Edits to a nanobody directed at a ComGF family protein

The target was a ComGF family competence protein from Paenalkalicoccus suaedae, or possibly one domain of it. The site comprised neighbouring strands and a loop near the C-terminus. Every structure and binding verdict here came from computation, and none from experiment.

Target sequence: MLFIPLTLALLSTYSKATSNQVTTHQESVLFIDQLEKEVRESDTYVLRPREIEMTKNGQRIRYQLYQSRIRRQVNQAGHEIVLQNVDSIAYSLHPKGITIFIQSGTYSASYLLLTKVYFDS

Starting nanobody, 123 residues: QVQLVESGGGLVQAGGSLRLSCAASGRTSNIDAMAWFRQAPGKEREFVAAVSRGGSTNYADSVKGRFTISRDNAKNTVFLQMNSLKPEDTAVYYCAARWVDYSGDAITNTDYWGQGTQVTVSS

A model of the two together, with the target as the first chain:
Amino acid sequence: MLFIPLTLALLSTYSKATSNQVTTHQESVLFIDQLEKEVRESDTYVLRPREIEMTKNGQRIRYQLYQSRIRRQVNQAGHEIVLQNVDSIAYSLHPKGITIFIQSGTYSASYLLLTKVYFDS
Amino acid sequence: QVQLVESGGGLVQAGGSLRLSCAASGRTSNIDAMAWFRQAPGKEREFVAAVSRGGSTNYADSVKGRFTISRDNAKNTVFLQMNSLKPEDTAVYYCAARWVDYSGDAITNTDYWGQGTQVTVSS
């Protein structure tokens, strides 16, 4: 019976480690879809290293890399986690919108978020 | 900070021509590009033509060879010359501007839109 508690702790630790090490393509797509919707509804957006901030109707919506997670906040409040297991994220301006690069362990992906107003130059 | 005002819309017979204008005012030095979009009843807004700060132009396939976008170098005004108009060109035409500011490690983008001008092409 002494090994049962230790076994459960090891299984819990192992399960957490395997589930939290790499984000999936589907999780990343859901994150991109949510972000795209909010960007397209915003008056202004600001790209910073590891952060995107939007302004809508006087509210500031911020997606920030925080402790290997993307956290969404409104007016610097809240703790909504919209993507887990993120090693790095980068935002850059593209003629048609925003390029987003995500790295999570061996997974990496680049997405083009199409903004409402775009120009091909 | 930027206002866009369209003009030049109206009713025209198929095969005719119209010239749209869009005047930008306010903080126009950060305007990176200007464009025309259109929206027909019951349809999504679609791209028509764009001109960048450097003068590069781009057109939707449906208007190539018939429409010409141009910019007045002395003013923040863009024009859309629409020739050989068809009934399917009937829409509200919107002027848009991409305003971009680089400050520190941040890139700020604000998209500005005009109120739209109606173009109606009768058969």

Numbering ran sequentially along each chain, without an antibody numbering scheme. In the starting model, the binder's CDR3 lay along the target strand from Thr44 to Leu47 and reached Pro49 and Leu93. The target's Lys116 to Ser121 stretch met all three CDRs and the framework. Each step edited the best design so far, called the parent sequence.

The first step was p.Thr110Tyr in CDR3, where the threonine had formed a hydrogen bond with the target's Thr44. Predicted binding was far worse than that of the parent sequence. The variant could not be placed reliably on the target. Threonine holds its hydroxyl close to the backbone and favours strands, so the long aromatic replacement may have lost both the bond and the local fit.

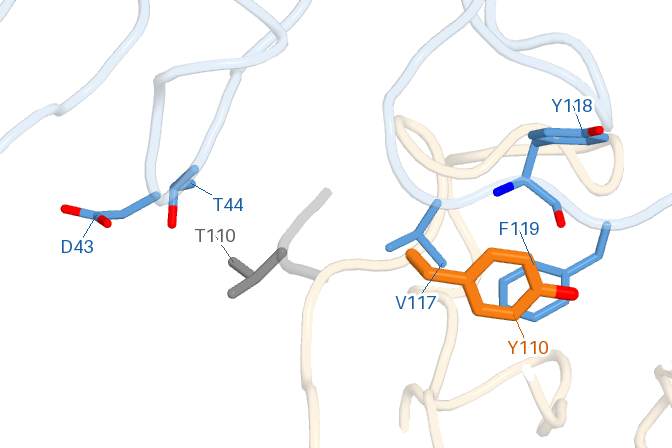
The p.Thr110Tyr variant is overlaid on the parent's pose near target Asp43, Thr44 and Val117 to Phe119, with the old side chain gray, the new one orange and target residues blue. Only one of the repeated predictions is pictured each time, with dashes for its possible hydrogen bonds; some don't hold up in repeat predictions, and the text doesn't count them.

The next edit, p.Ile107Tyr, replaced a CDR3 residue that rested against target Leu93 and shared a backbone hydrogen bond with target Leu47. Benchmarked against the parent sequence, the variant ranked lower for predicted binding. Tyrosine kept the backbone bond and leaned on Leu47, but no longer on Leu93. Its hydroxyl may have been awkward to accommodate between these nonpolar residues.

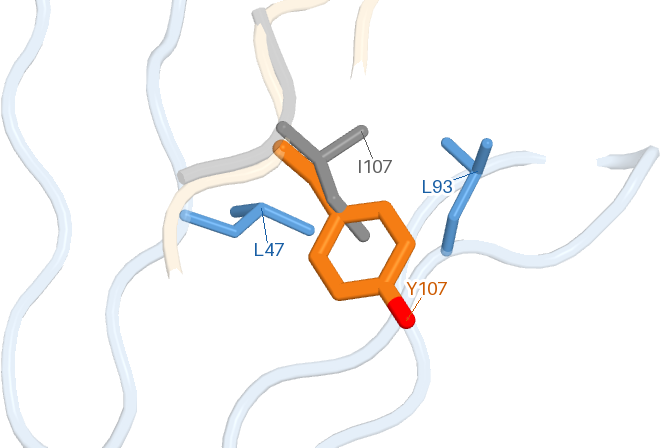
The edit p.Ile107Tyr is shown with target Leu47 and Leu93.

With p.Asp105Asn, an amide replaced a CDR3 carboxylate lying against target Pro49. The mutant was expected to bind about as well as the parent sequence, and was not adopted. Asparagine preserved the Pro49 contact, suggesting that the negative charge contributed little.

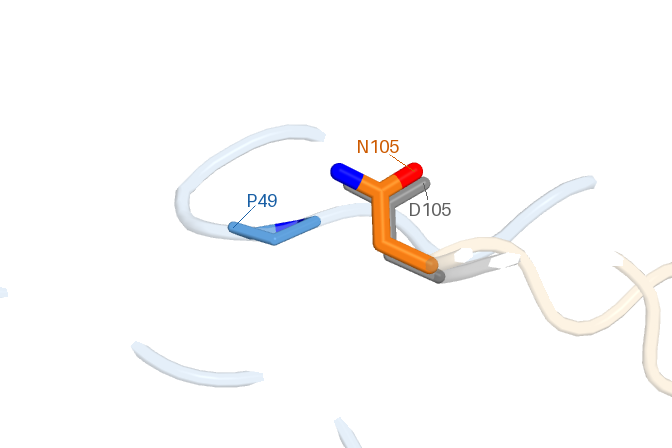
The edit p.Asp105Asn is shown beside target Pro49.

The edit p.Asn109Trp altered a CDR3 residue that lay against target Tyr45 and hydrogen-bonded to it through both backbone and side chain. With tryptophan in place, the target was predicted to be engaged less well than by the parent sequence. The backbone bond survived, and the indole touched target Tyr45, Leu93, Gly97, Ile98 and Thr115, but the side-chain bond was gone. The broader contact apparently did not compensate for replacing a compact polar residue.

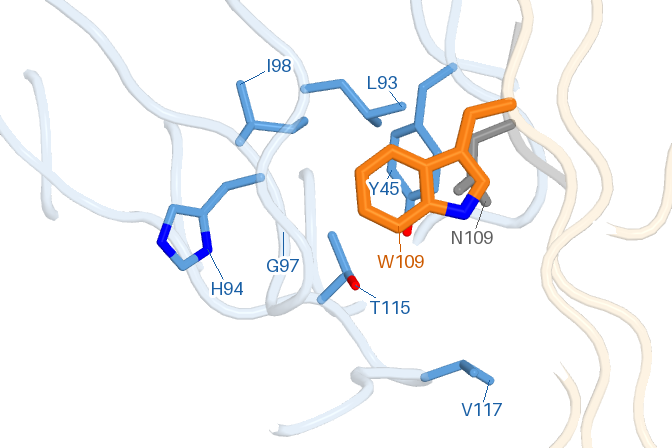
The edit p.Asn109Trp is shown among target residues including Tyr45, Leu93, Gly97, Ile98 and Thr115.

One step combined p.Tyr102Phe + p.Asp105Gly + p.Ala106Leu in CDR3. Tyr102 had grazed target Leu93, Asp105 had rested on Pro49, and Ala106 had only skimmed Val46, Leu47 and Arg48. Modelled binding was much worse than that of the parent sequence. Phe102 now settled on Leu93, Leu106 on Val46 and Arg48, and the binder's Ile107 on Leu47, while Gly105 had no consistent partner. Glycine may have loosened the loop, or leucine crowded it, but the effects could not be separated.

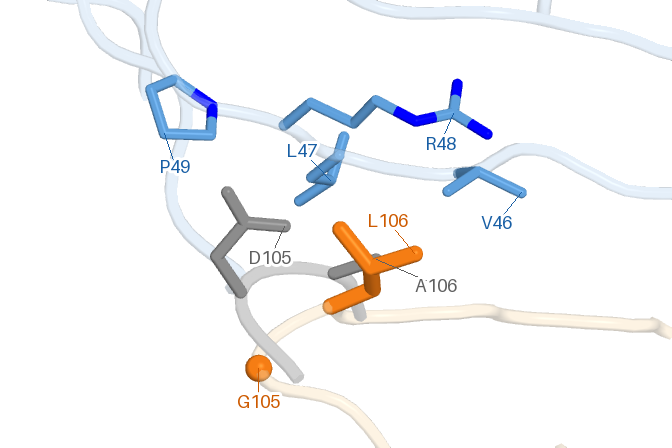
The edits p.Ala106Leu and p.Asp105Gly are shown along target Val46, Leu47, Arg48 and Pro49.

Another CDR3 combination was p.Arg98Gly + p.Asp105Arg + p.Asp111Val. Arg98 had lain against target Leu93 and Phe119 and bonded to the backbone of His94 and Pro95, while Asp105 touched Pro49 and Asp111 touched Val117. Against the parent sequence, the variant ranked far lower for computed binding. No trustworthy complex emerged. Removing a long side chain while changing three charges could have disturbed the whole loop, and no single edit could be blamed.

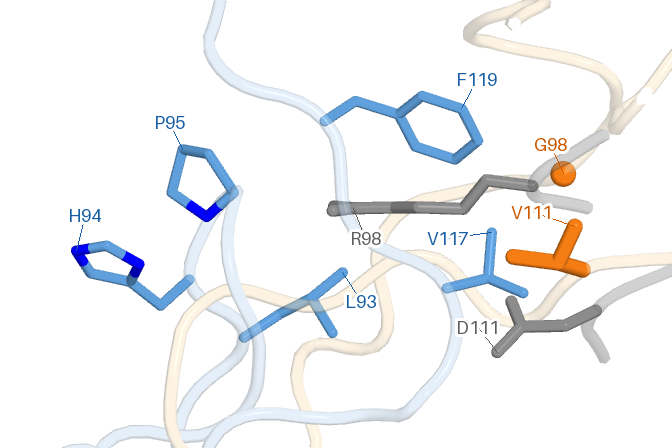
The variant carrying p.Arg98Gly and p.Asp111Val is overlaid on the parent's pose by target Leu93, His94, Pro95, Val117 and Phe119.

The step p.Val100Leu + p.Ile107Pro + p.Thr110Ile changed two CDR3 residues touching target Leu93, the second also backbone-bonded to Leu47, along with the partner of Thr44. The mutant was expected to bind much less strongly than the parent sequence. Its placement on the target was uncertain. Proline lacks a backbone amide hydrogen and isoleucine lacks a hydroxyl, so two hydrogen bonds along the target strand were plausibly at risk together.

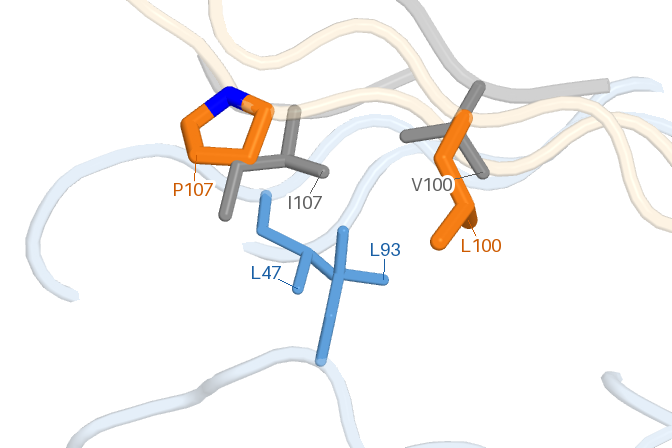
The edits p.Ile107Pro and p.Val100Leu are shown with target Leu47 and Leu93.

The edit p.Ala106Phe enlarged the CDR3 residue that had skimmed target Val46, Leu47 and Arg48. With it in place, modelled engagement was weaker than for the parent sequence. The ring lay on Val46 and Arg48. Elsewhere, the binder's Phe37 met target Lys116, Ile107 met Leu47 and Asp111 formed a backbone bond with Asp43, while Ala35 left Phe119. These gains did not explain the decline, although bulk at 106, also present in the earlier leucine variant, may have shifted the fit.

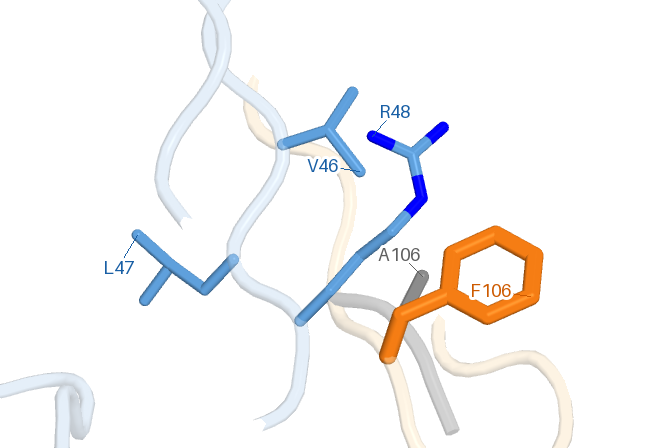
The edit p.Ala106Phe is shown against target Val46, Leu47 and Arg48.

In p.Asp111Leu, a nonpolar side chain replaced the CDR3 aspartate resting on target Val117. Predicted binding was better than that of the parent sequence, and the variant became the new parent. Leu111 contacted Lys116 and Val117 and formed a backbone hydrogen bond with target Asp43. The binder's Ala35 moved from Phe119 to Val117, Phe37 reached Lys116 and Ser52 reached Phe119, while Arg98 released His94 and Pro95. Because the Asp43 bond had also appeared with p.Ala106Phe, the likelier benefit was replacing a charge beside nonpolar Val117 and acidic Asp43.

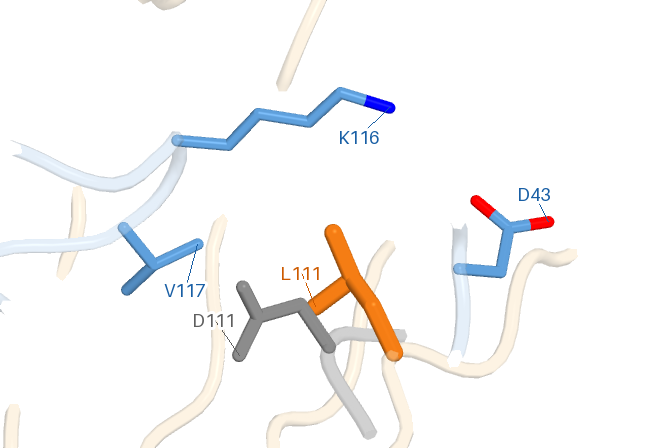
The edit p.Asp111Leu is shown with target Asp43, Lys116 and Val117.

The following step was p.Thr57Ser + p.Arg98Thr + p.Ile107Phe. Thr57 in CDR2 had brushed target Phe119, Arg98 now bonded to the backbone of Val117, and Ile107 retained its Leu47 bond and Leu93 contact. Benchmarked against the parent sequence, the variant ranked higher for predicted binding, and all three edits were carried forward. Ser57 remained marginal, Thr98 rested on Val117, and Phe107 spanned target Tyr45, Leu47 and Leu93 with its backbone bond intact. The binder's framework Phe47 gained target Tyr118, while Asn109 lost its side-chain bond to Tyr45 and Leu111 lost Val117. A ring without tyrosine's hydroxyl plausibly suited the nonpolar patch, though the credit belonged to the combination.

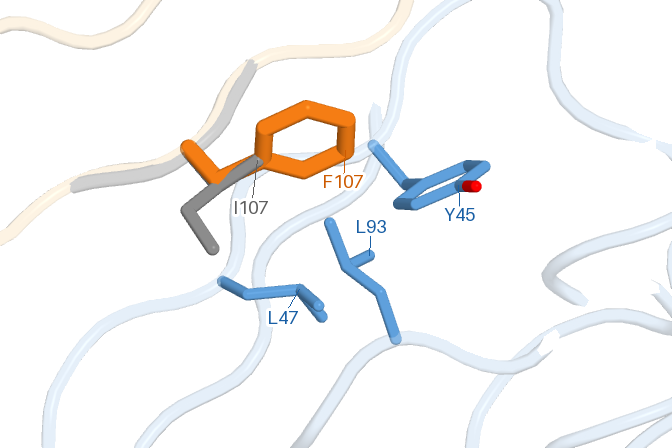
The edit p.Ile107Phe is shown with target Tyr45, Leu47 and Leu93.

In CDR2, p.Ser52Val + p.Ser56Tyr + p.Asn58Phe replaced three polar residues around target Phe119. Ser52 and Asn58 had contacted its ring, Ser56 had just brushed it, and Asn58 had also bonded to the backbone of Tyr118. The mutant was expected to bind far more weakly than the parent sequence. The model offered no dependable arrangement of the two proteins. Crowding around Phe119 and loss of the hydrogen bond were both possible causes.

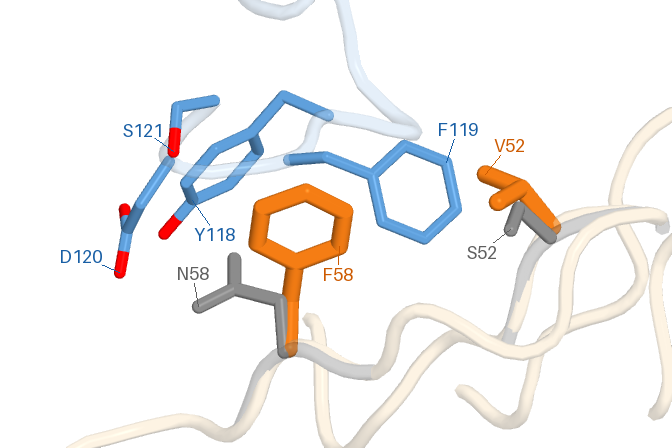
The variant carrying p.Asn58Phe and p.Ser52Val is overlaid on the parent's pose near target Tyr118, Phe119, Asp120 and Ser121.

The edit p.Phe107Pro replaced the ring spanning target Tyr45, Leu47 and Leu93, at the position backbone-bonded to Leu47. With proline in place, predicted engagement was far poorer than for the parent sequence. As with the earlier proline variant, no reliable pose was found. This single edit probably removed both the nonpolar cover and the means of pairing with the strand.

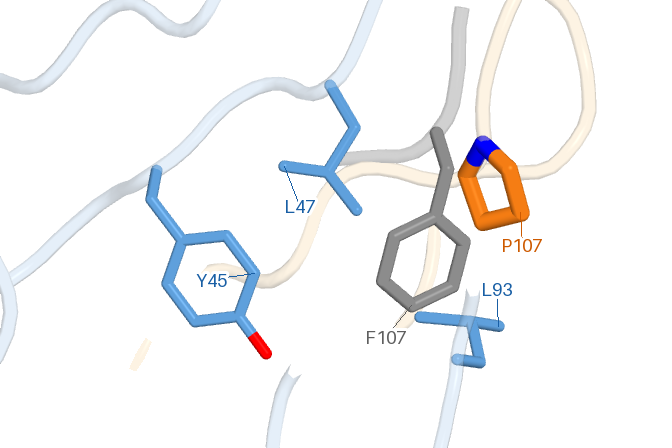
The p.Phe107Pro variant is overlaid on the parent's pose by target Tyr45, Leu47 and Leu93.

The edit p.Thr98Leu lengthened the CDR3 side chain resting on target Val117. Computed binding was much worse than that of the parent sequence. Leu98 made no lasting target contact, although Asn109 regained its side-chain bond to Tyr45 and Leu111 returned to Val117. Since the longer arginine had been accommodated, size alone was an unlikely cause, and leucine's shape or lack of a polar group may have mattered.

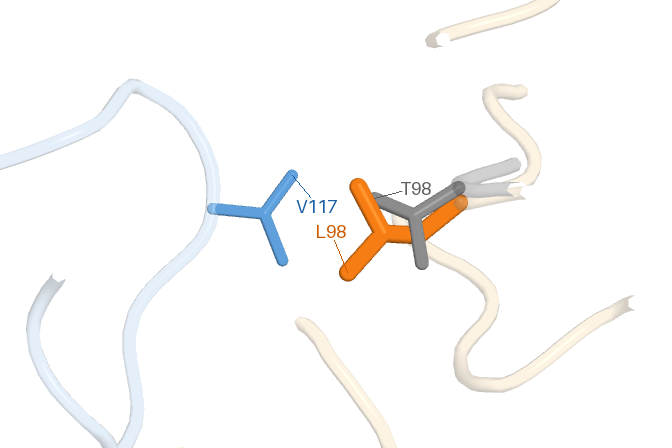
The edit p.Thr98Leu is shown near target Val117.

The step p.Thr98Gly + p.Phe107Ile + p.Asn109Phe changed the CDR3 residues touching, respectively, target Val117, the patch around Leu47, and Tyr45. The variant ranked well below the parent sequence for predicted binding. Gly98 had no stable contact and Ile107 kept only its backbone bond, while Phe109 kept its own and touched Tyr45, Val117 and Phe119. The binder's Val100 gained Leu93 and Phe119, but its Ala35, Phe47 and Ala50 lost Val117, Tyr118 and Phe119. Together, the edits may have redistributed bulk in a way that displaced the target's loop.

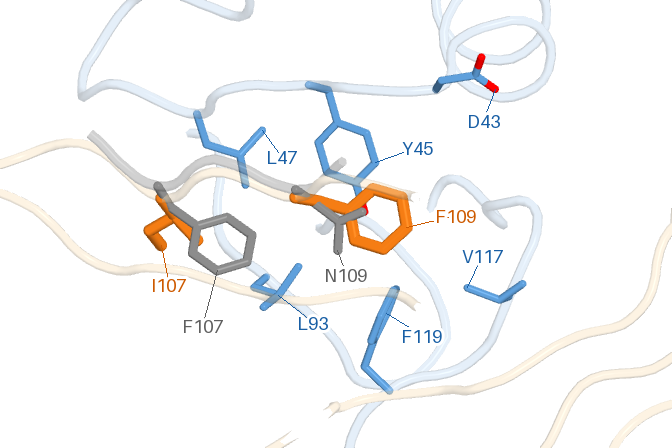
The edits p.Asn109Phe and p.Phe107Ile are shown among target Asp43, Tyr45, Leu47, Leu93, Val117 and Phe119.

The edit p.Asn58Gln extended the CDR2 amide that touched target Phe119 and bonded to the backbone of Tyr118. The mutant was expected to bind much as the parent sequence did, and was not retained. Gln58 lay against Tyr118 and Phe119 and bonded instead to the backbone and side chain of Asp120, apparently an even exchange.

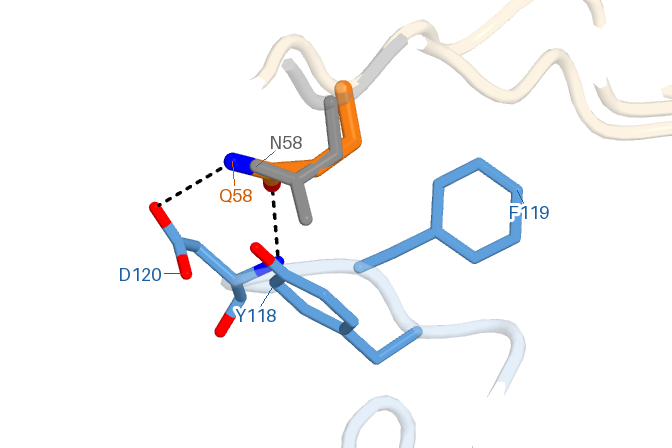
The edit p.Asn58Gln is shown with target Tyr118, Phe119 and Asp120.

The best design overall carried p.Thr57Ser + p.Arg98Thr + p.Ile107Phe + p.Asp111Leu. Its interface was modelled with confidence, and its predicted binding was far better than that of the starting nanobody.

Final sequence: QVQLVESGGGLVQAGGSLRLSCAASGRTSNIDAMAWFRQAPGKEREFVAAVSRGGSSNYADSVKGRFTISRDNAKNTVFLQMNSLKPEDTAVYYCAATWVDYSGDAFTNTLYWGQGTQVTVSS

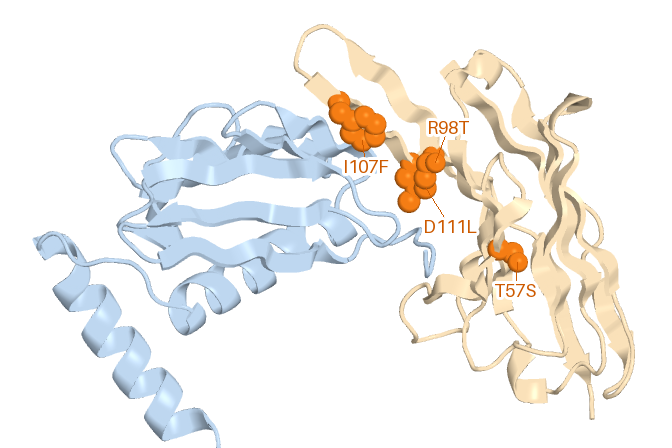
The whole final complex is shown with the target pale blue, the binder pale orange and side chains differing from the start as orange spheres.

For this target, the predictions favoured a CDR3 paired along the strand, with binder positions 107, 109 and 111 backbone-bonded to target Leu47, Tyr45 and Asp43. Its preferred side chains were phenylalanine at 107 over Tyr45, Leu47 and Leu93, asparagine at 109, threonine at 110 for Thr44, and leucine at 111 beside Lys116. Threonine at 98 against Val117 belonged to the best combination. Small binder residues at 33, 50 and 52 accommodated target Phe119, framework Phe37 and Phe47 met Lys116 to Tyr118, and either amide served at 58. Aspartate and asparagine were interchangeable at 105. The predictions disfavoured proline or tyrosine at 107, tyrosine at 110, leucine at 98, large side chains at 106 and 109, and the combined addition of bulk to CDR2, even where a larger residue touched more of the target.